# Fitting a nanobody to an S-protein homolog

The nanobody studied here covers a surface made mostly of loops on an S-protein homolog from Liquidambar formosana. Aromatic and aliphatic side chains lie there beside positively charged arginines.

Target sequence: MGPWHGYVLFFLLALSLTQSSVTASIFRKKHHVFIENGLDNYTLQAHCKSKDDDLGLHAIPPKGLFQWHFYGNFWLTTLFFCNTWWHSGQRVFDVYDMRNRELCNYCNYADCHWRAANDGVYLYNYENSSYMKMYEWVK

Starting nanobody: EVQLVESGGGLVQAGESLRLSCAASGSIGEILVAGWYRQPPGKQREGVAAISDGRLINYAESVKGRFAISKANAKNTVYLQMNSLRPEDTAVYYCKVLIGDVPYWGQGTQVTVSS

The predicted pose of the binder on its target:
């Protein structure tokens, strides 16, 4: 069990793991959602869920971020929504919906990055590399 | 009223290929998500492949690298190219499409792969 034999075994093991990893990732795309708190010194509360997953309640501090990843369901119809609220507003909205072509295009079919601001809820639009107001707060 | 017409099934020998087609007629909108299920003899129906607008595609592990799903938007048609067929691919194959928020199912087409 010399250091050279250990390298060979590790190399073969690493090749096996990388091959399996590449094969798996080719057939199921990973998606991310980011909920960024851009409020002026207020905590953002967020409760996000899908049909099958409840992500729980998260208190996002000023300048904080809550994020998760998922692999879509087999039929490519996965939807996540969030109930978000803070001192001066509330909004329930879909943060990822694989059936919503317009939303998916803004997210480049991969990552949806949301930012809460005092005047509304913004989404990063990968098509033009800018944040776009999507929703007003319900007060 | 939307109708789905499936074709391309039949009896083939192991190692051969088939191409299934599923054409939607009477549709007012475009197909947003489409896919194929299959039901092997004596087993539950299982997903085979799914395609969104061409940027998202899923396959069952058992068919990866052998089957290819595609969508021809101009014809409102979904295809399943099945290569290197095996006896375990024997099943009734069902097309499923989503137009708007409404799912539609085909009537099924038999694929039989002999050894």
């Amino acid at each position: 069990m010399g250091p050279w034999h250990g390298y060979v075994l590790f190399f073969l093991l690493a090749l096996s793991l990388t091959q399996s990893s590449v094969t798996a990732s080719i057939f199921r795309k990973k998606h991310h959602v980011f909920i960024e708190n851009g409020l002026d010194n207020y905590t953002l509360q967020a409760h996000c869920k899908s049909k099958d997953d409840d992500l729980g309640l998260h208190a996002i501090p000023p300048k904080g971020l809550f994020q998760w990843h998922f692999y879509g369901n087999f039929w490519l119809t996965t939807l996540f929504f969030c109930n978000t609220w803070w001192h001066s507003g509330q909004r329930v909205f879909d943060v990822y919906d694989m059936r919503n072509r317009e939303l998916c295009n803004y997210c480049n079919y991969a990552d949806c990055h949301w930012r809460a601001a005092n005047d509304g809820v913004y989404l990063y639009n990968y098509e033009n590399s800018s944040y776009m107001k999507m929703y007003e707060w319900v007060k | 009223e939307v109708q789905l017409v499936e074709s391309g099934g039949g009896l083939v020998q192991a190692g051969e290929s088939l191409r299934l087609s599923c054409a939607a007629s009477g549709s007012i909108g475009e197909i947003l998500v489409a896919g194929w299920y299959r039901q092997p003899p004596g087993k539950q129906r299982e997903g085979v492949a799914a395609i969104s607008d061409g940027r998202l595609i899923n396959y069952a592990e058992s068919v990866k690298g052998r089957f290819a799903i595609s969508k021809a938007n101009a014809k409102n048609t979904v295809y399943l190219q099945m290569n290197s067929l095996r006896p375990e691919d024997t099943a009734v194959y069902y097309c499923k499409v989503l137009i708007g928020d409404v799912p539609y199912w085909g009537q099924g087409t038999q694929v039989t792969v002999s050894s």

All structures and effects on binding described here are computed predictions, and none comes from a laboratory measurement. Numbering is sequential along each chain, without an antibody scheme. Each variant is built on the current lead, the best design so far, and compared with it.

## 1. Variant A50R

Problem: Binder Ala50, in CDR2, rests against target Phe74, Trp75 and Leu76. How would the binder fare with A50R?

Solution: It is predicted to fare far worse, and the starting design remains the lead. No reliable binding arrangement emerges. A long, charged arginine probably cannot fit against this hydrophobic patch.

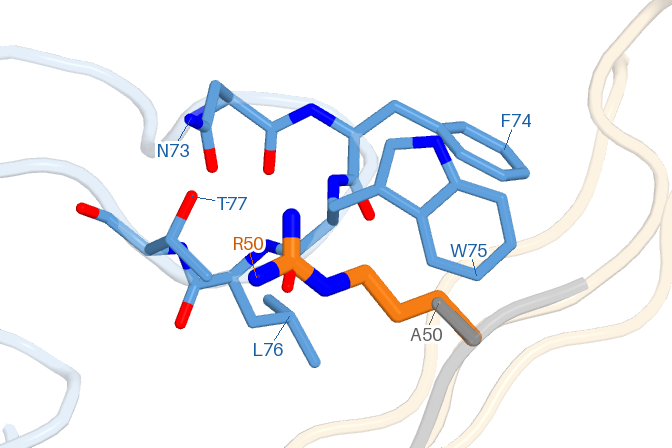
A50R is overlaid on the earlier pose, with the old side chain gray, the new one orange, and target Phe74, Trp75, Leu76 and their neighbors blue. The close-ups each come from a single predicted structure, whose polar contacts are dashed; the text goes by what most predictions agree on, which may be fewer bonds.

## 2. Variant S52Y

Problem: Binder Ser52, in CDR2, touches target Leu76. Does S52Y bind more tightly or more loosely than the current lead?

Solution: Much more loosely, by prediction, so it is dropped. Its placement on the target is uncertain. The large, rigid ring may need more room than this position offers.

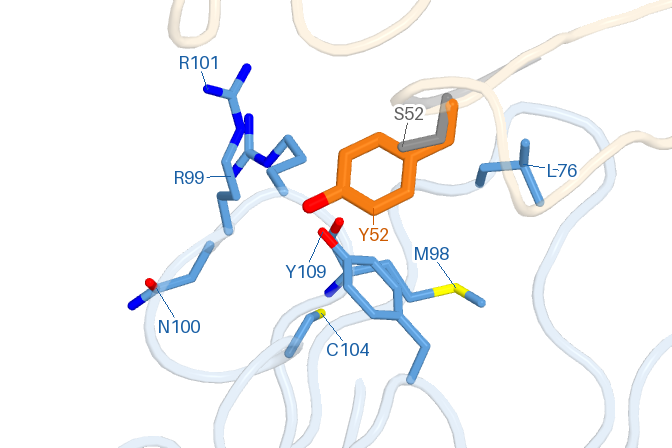
S52Y is overlaid on the earlier pose near target Leu76, Met98 and Tyr109.

## 3. Variant S52V

Problem: S52V puts valine at the same position beside target Leu76. Describe the change in predicted affinity.

Solution: Predicted affinity falls, and serine stays. There are no trustworthy contacts to explain why, though valine's branching next to the backbone may be awkward here.

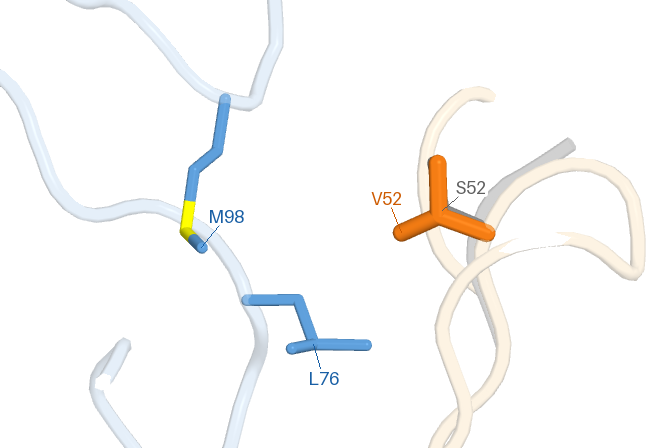
S52V is shown with target Leu76 and Met98.

## 4. Variant A50Y/Y59Q

Problem: In CDR2, binder Ala50 meets target Phe74, Trp75 and Leu76, while binder Tyr59 meets target Phe27. How would A50Y/Y59Q fare?

Solution: It is expected to bind far worse and is discarded. The complex is poorly defined. Crowding at position 50 would echo A50R, but losing the ring at 59 could also matter.

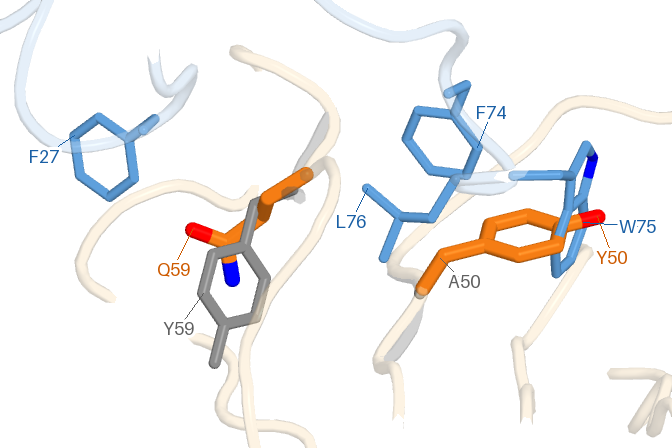
A50Y/Y59Q is overlaid on the earlier pose with target Phe27, Phe74, Trp75 and Leu76.

## 5. Variant G35N

Problem: Binder Gly35, in CDR1, grazes target Trp75. Does G35N tighten or loosen binding?

Solution: Predicted binding loosens greatly, so glycine stays. The variant cannot be placed reliably. A polar amide may be hard to accommodate beside the target's tryptophan ring.

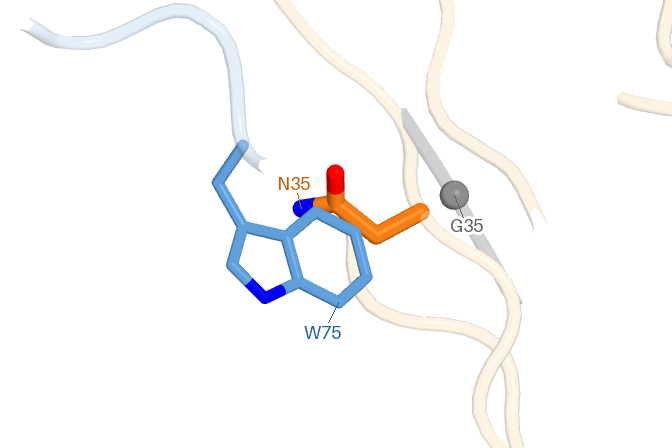
G35N is overlaid on the earlier pose beside target Trp75.

## 6. Variant E30D/L98I

Problem: Binder Glu30, in CDR1, forms a salt bridge with target Arg101, and binder Leu98, in CDR3, lies against target Arg99. What does E30D/L98I do to affinity?

Solution: Predicted affinity holds about steady, and the lead is unchanged. Binder Asp30 keeps the salt bridge, Ile98 only brushes target Thr77 and Arg99, and binder Leu56 gains contact with target His31. Preserving charge and hydrophobic character probably makes the pair tolerable.

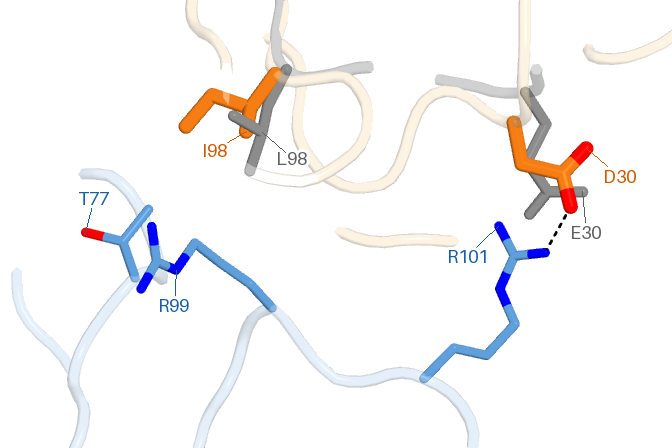
E30D/L98I is shown with target Thr77, Arg99 and Arg101, the old binder overlaid on the new pose.

## 7. Variant I51M/N58F

Problem: In CDR2, binder Ile51 skims target Leu76. Binder Asn58 hydrogen-bonds to the backbone of target Asn73 and Phe74 and nestles against the latter. How would I51M/N58F fare?

Solution: Far worse, according to the prediction, so neither replacement is kept. No dependable complex results. Phenylalanine cannot make the amide's hydrogen bonds, a plausible cost, although methionine's effect is not separated.

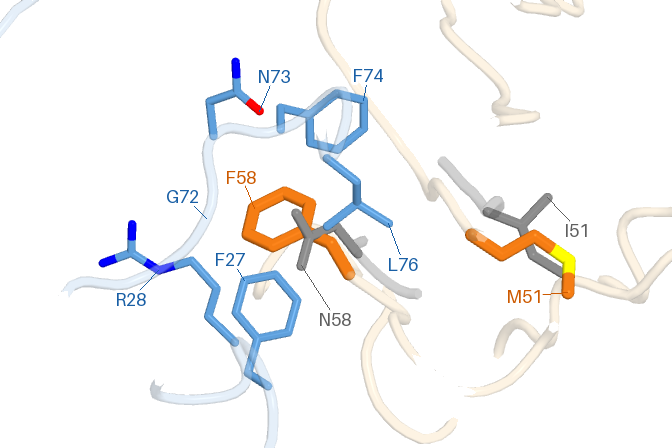
I51M/N58F is shown with target Asn73, Phe74 and Leu76.

## 8. Variant A50M/N58F

Problem: A50M/N58F replaces the alanine facing target Phe74, Trp75 and Leu76, along with that same hydrogen-bonding asparagine. Is binding tighter or looser?

Solution: Computed binding is much looser, and the lead stands. The binder's position is unresolved. Bulk at 50, lost hydrogen bonds at 58, or both could be responsible.

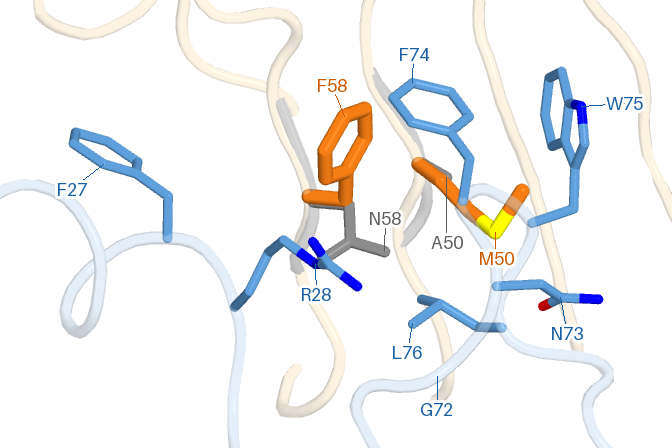
A50M/N58F is overlaid on the earlier pose with target Asn73, Phe74, Trp75 and Leu76.

## 9. Variant R55N/L98A

Problem: Binder Arg55, in CDR2, hydrogen-bonds to target Asn108 and leans on target Tyr109, while binder Leu98 meets target Arg99. Describe the effect of R55N/L98A.

Solution: Predicted affinity falls, and the variant is set aside. Binder Asn55 scarcely reaches target Arg101 and Tyr109, and binder Ala98 only grazes target Trp75. Shortening both side chains probably sacrifices useful contact.

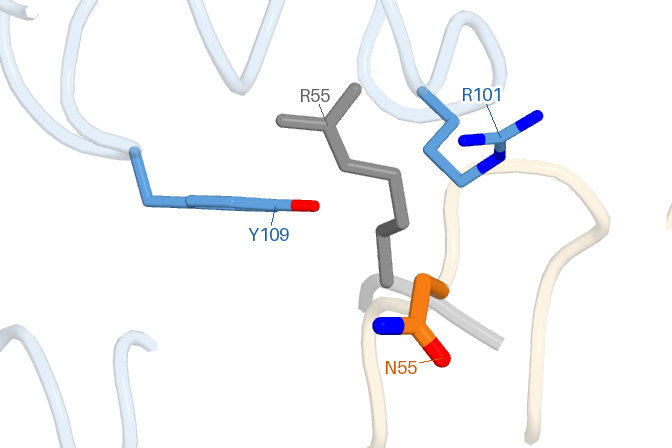
R55N is shown with target Arg101 and Tyr109, the old binder overlaid on the new pose.

## 10. Variant L32W/V33I

Problem: In CDR1, binder Leu32 lightly touches target Arg99 and Arg101, and binder Val33 sits against target Trp75. How would L32W/V33I fare?

Solution: It is predicted to bind better and becomes the current lead. Binder Trp32 hydrogen-bonds to the backbone of target Met98 and Arg99 and lies against target Arg99, Arg101, Cys104 and Tyr109. Binder Ile33 meets target Arg99, while binder Arg55 loses its hydrogen bond to target Asn108. Tryptophan's broad ring and hydrogen-bond donor plausibly suit this partly polar surface, but either replacement may contribute.

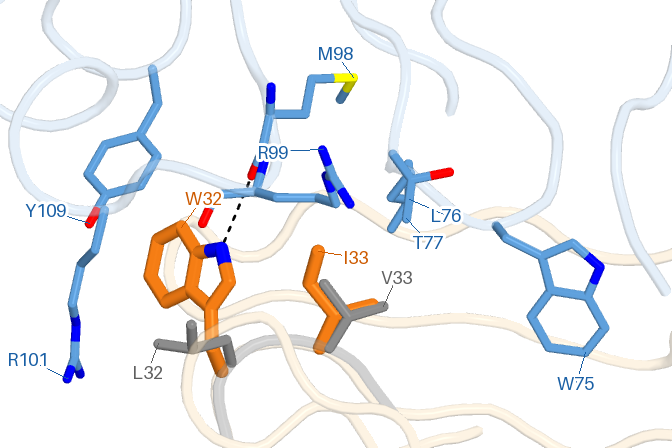
L32W/V33I is shown with target Trp75, Met98, Arg99, Arg101 and Tyr109, the old binder overlaid on the new pose.

## 11. Variant G35P/L98Y

Problem: Binder Gly35 just reaches target Trp75, and binder Leu98 rests on target Arg99. Does G35P/L98Y bind more tightly or more loosely?

Solution: More loosely, as modelled, so it is dropped. Binder Pro35 presses against target Trp75, binder Tyr98 meets target Thr77 and Arg99, and binder Asp53 gains a hydrogen bond to target Tyr109. However, binder Ala50 and Lys96 lose contact with target Phe74 and Trp75, respectively. The added bulk may disturb the existing fit.

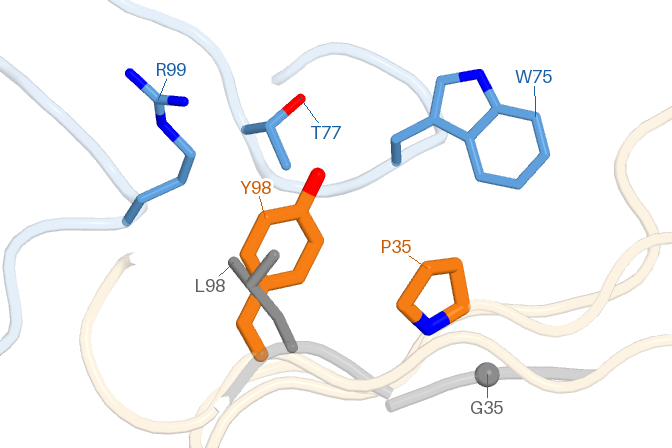
G35P/L98Y is shown with target Trp75, Thr77 and Arg99.

## 12. Variant S52D/D53G

Problem: In the current lead's CDR2, Ser52 touches target Leu76, and binder Asp53 forms a salt bridge with target Arg101. How does S52D/D53G change affinity?

Solution: Predicted affinity falls sharply, and the lead stands. No convincing arrangement is found. Possible causes are the charge placed beside a leucine and glycine's inability to keep the salt bridge.

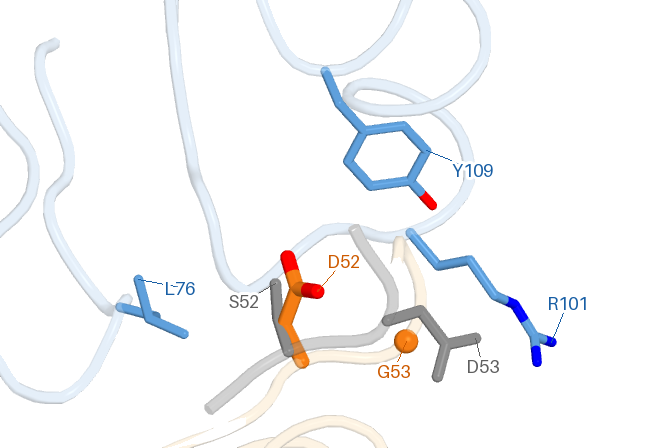
S52D/D53G is shown with target Leu76, Arg101 and Tyr109.

## 13. Variant P103D

Problem: Binder Pro103, in CDR3, has no consistent contact with the target. How would P103D fare?

Solution: It is expected to bind better and is carried forward. Binder Asp103 forms a salt bridge with target Arg99, and binder Asp53 gains contact with target Tyr109. This lone replacement probably helps by giving the arginine an oppositely charged partner.

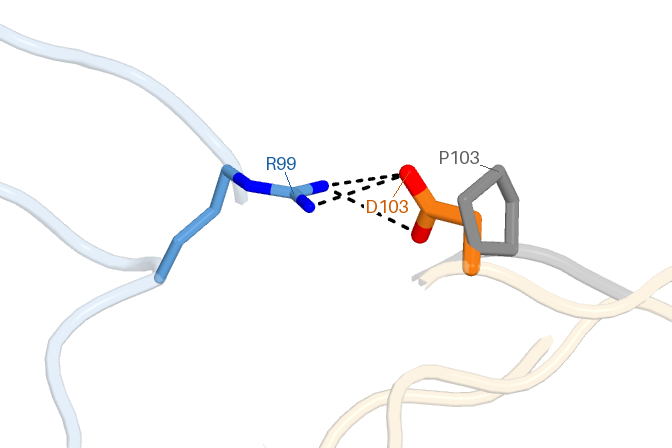
P103D is shown with target Arg99.

## 14. Variant E30D/S52L

Problem: Binder Glu30 pairs its charge with target Arg101, and binder Ser52 adjoins target Leu76. Does E30D/S52L tighten or loosen binding?

Solution: Predicted binding tightens, making this the current lead. Binder Leu52 spans target Leu76, Met98 and Tyr109, while binder Asp30 only brushes target Arg101. Binder Asp53 trades its packing against target Tyr109 for a hydrogen bond. Binder Arg55 and Asn58 gain contact with target Tyr109 and Leu76, respectively, and binder Ala50 loses target Phe74.

Leucine is uncharged, slimmer than tyrosine and branched farther out than valine, so it may fill this hydrophobic space better. Neither replacement was tested alone, however.

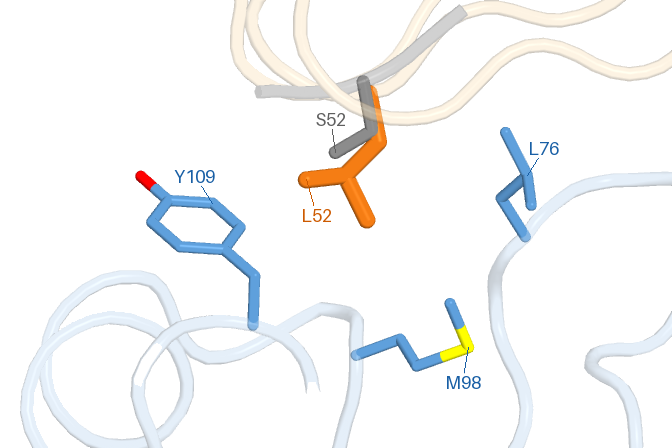
S52L is shown with target Leu76, Met98 and Tyr109.

## 15. Variant L98E

Problem: Binder Leu98 lies against target Arg99. Describe the change in predicted affinity with L98E.

Solution: Predicted affinity falls, so leucine stays. Binder Glu98 keeps the contact and adds a salt bridge to target Arg99, and binder Ala50 regains target Phe74. These contacts do not explain the loss. Perhaps stripping water from another acid costs more than it returns when binder Asp103 already pairs with that arginine.

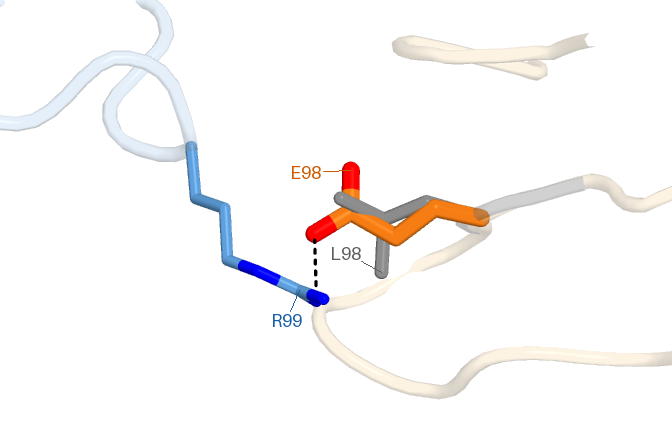
L98E is shown with target Arg99, the old binder overlaid on the new pose.

## The final design and what the target wants

The best design overall is variant 14, carrying E30D/L32W/V33I/S52L/P103D. It is predicted to bind far better than the start, with a confidently modelled interface.

Final sequence: EVQLVESGGGLVQAGESLRLSCAASGSIGDIWIAGWYRQPPGKQREGVAAILDGRLINYAESVKGRFAISKANAKNTVYLQMNSLRPEDTAVYYCKVLIGDVDYWGQGTQVTVSS

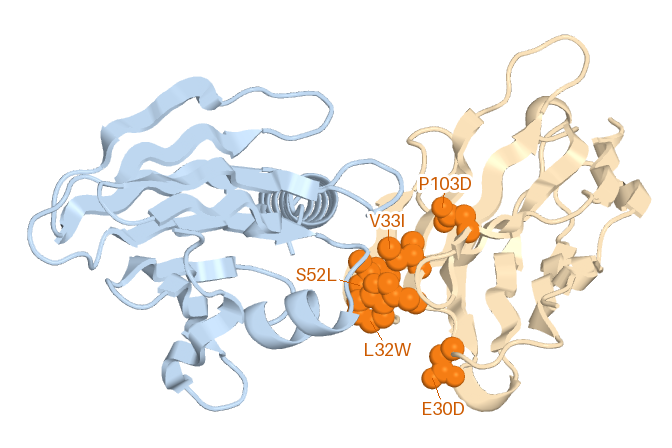
The whole complex shows the target in pale blue, the binder in pale orange and the side chains changed from the start as orange spheres.

Around target Phe74, Trp75 and Leu76, the predictions favor a close fit: a binder with small Ala50 and Gly35, and with Asn58 bonding to the target backbone. Framework Tyr37 also meets target Trp75, though it was never varied.

Toward target Met98, Arg99 and Tyr109, they favor a binder with a broad aromatic Trp32 and aliphatic Ile33 and Leu52, all introduced in paired replacements. Binder Asp53 and Arg55 engage target Tyr109, while target Arg99 is well served by an acid at binder position 103 and leucine at 98.

The predictions argue against bulk at binder position 50, asparagine at 35, tyrosine or valine at 52, and glutamate at 98. With less certainty, because the replacements came in pairs, they also discourage a negative charge at 52 and removing the amide at 58.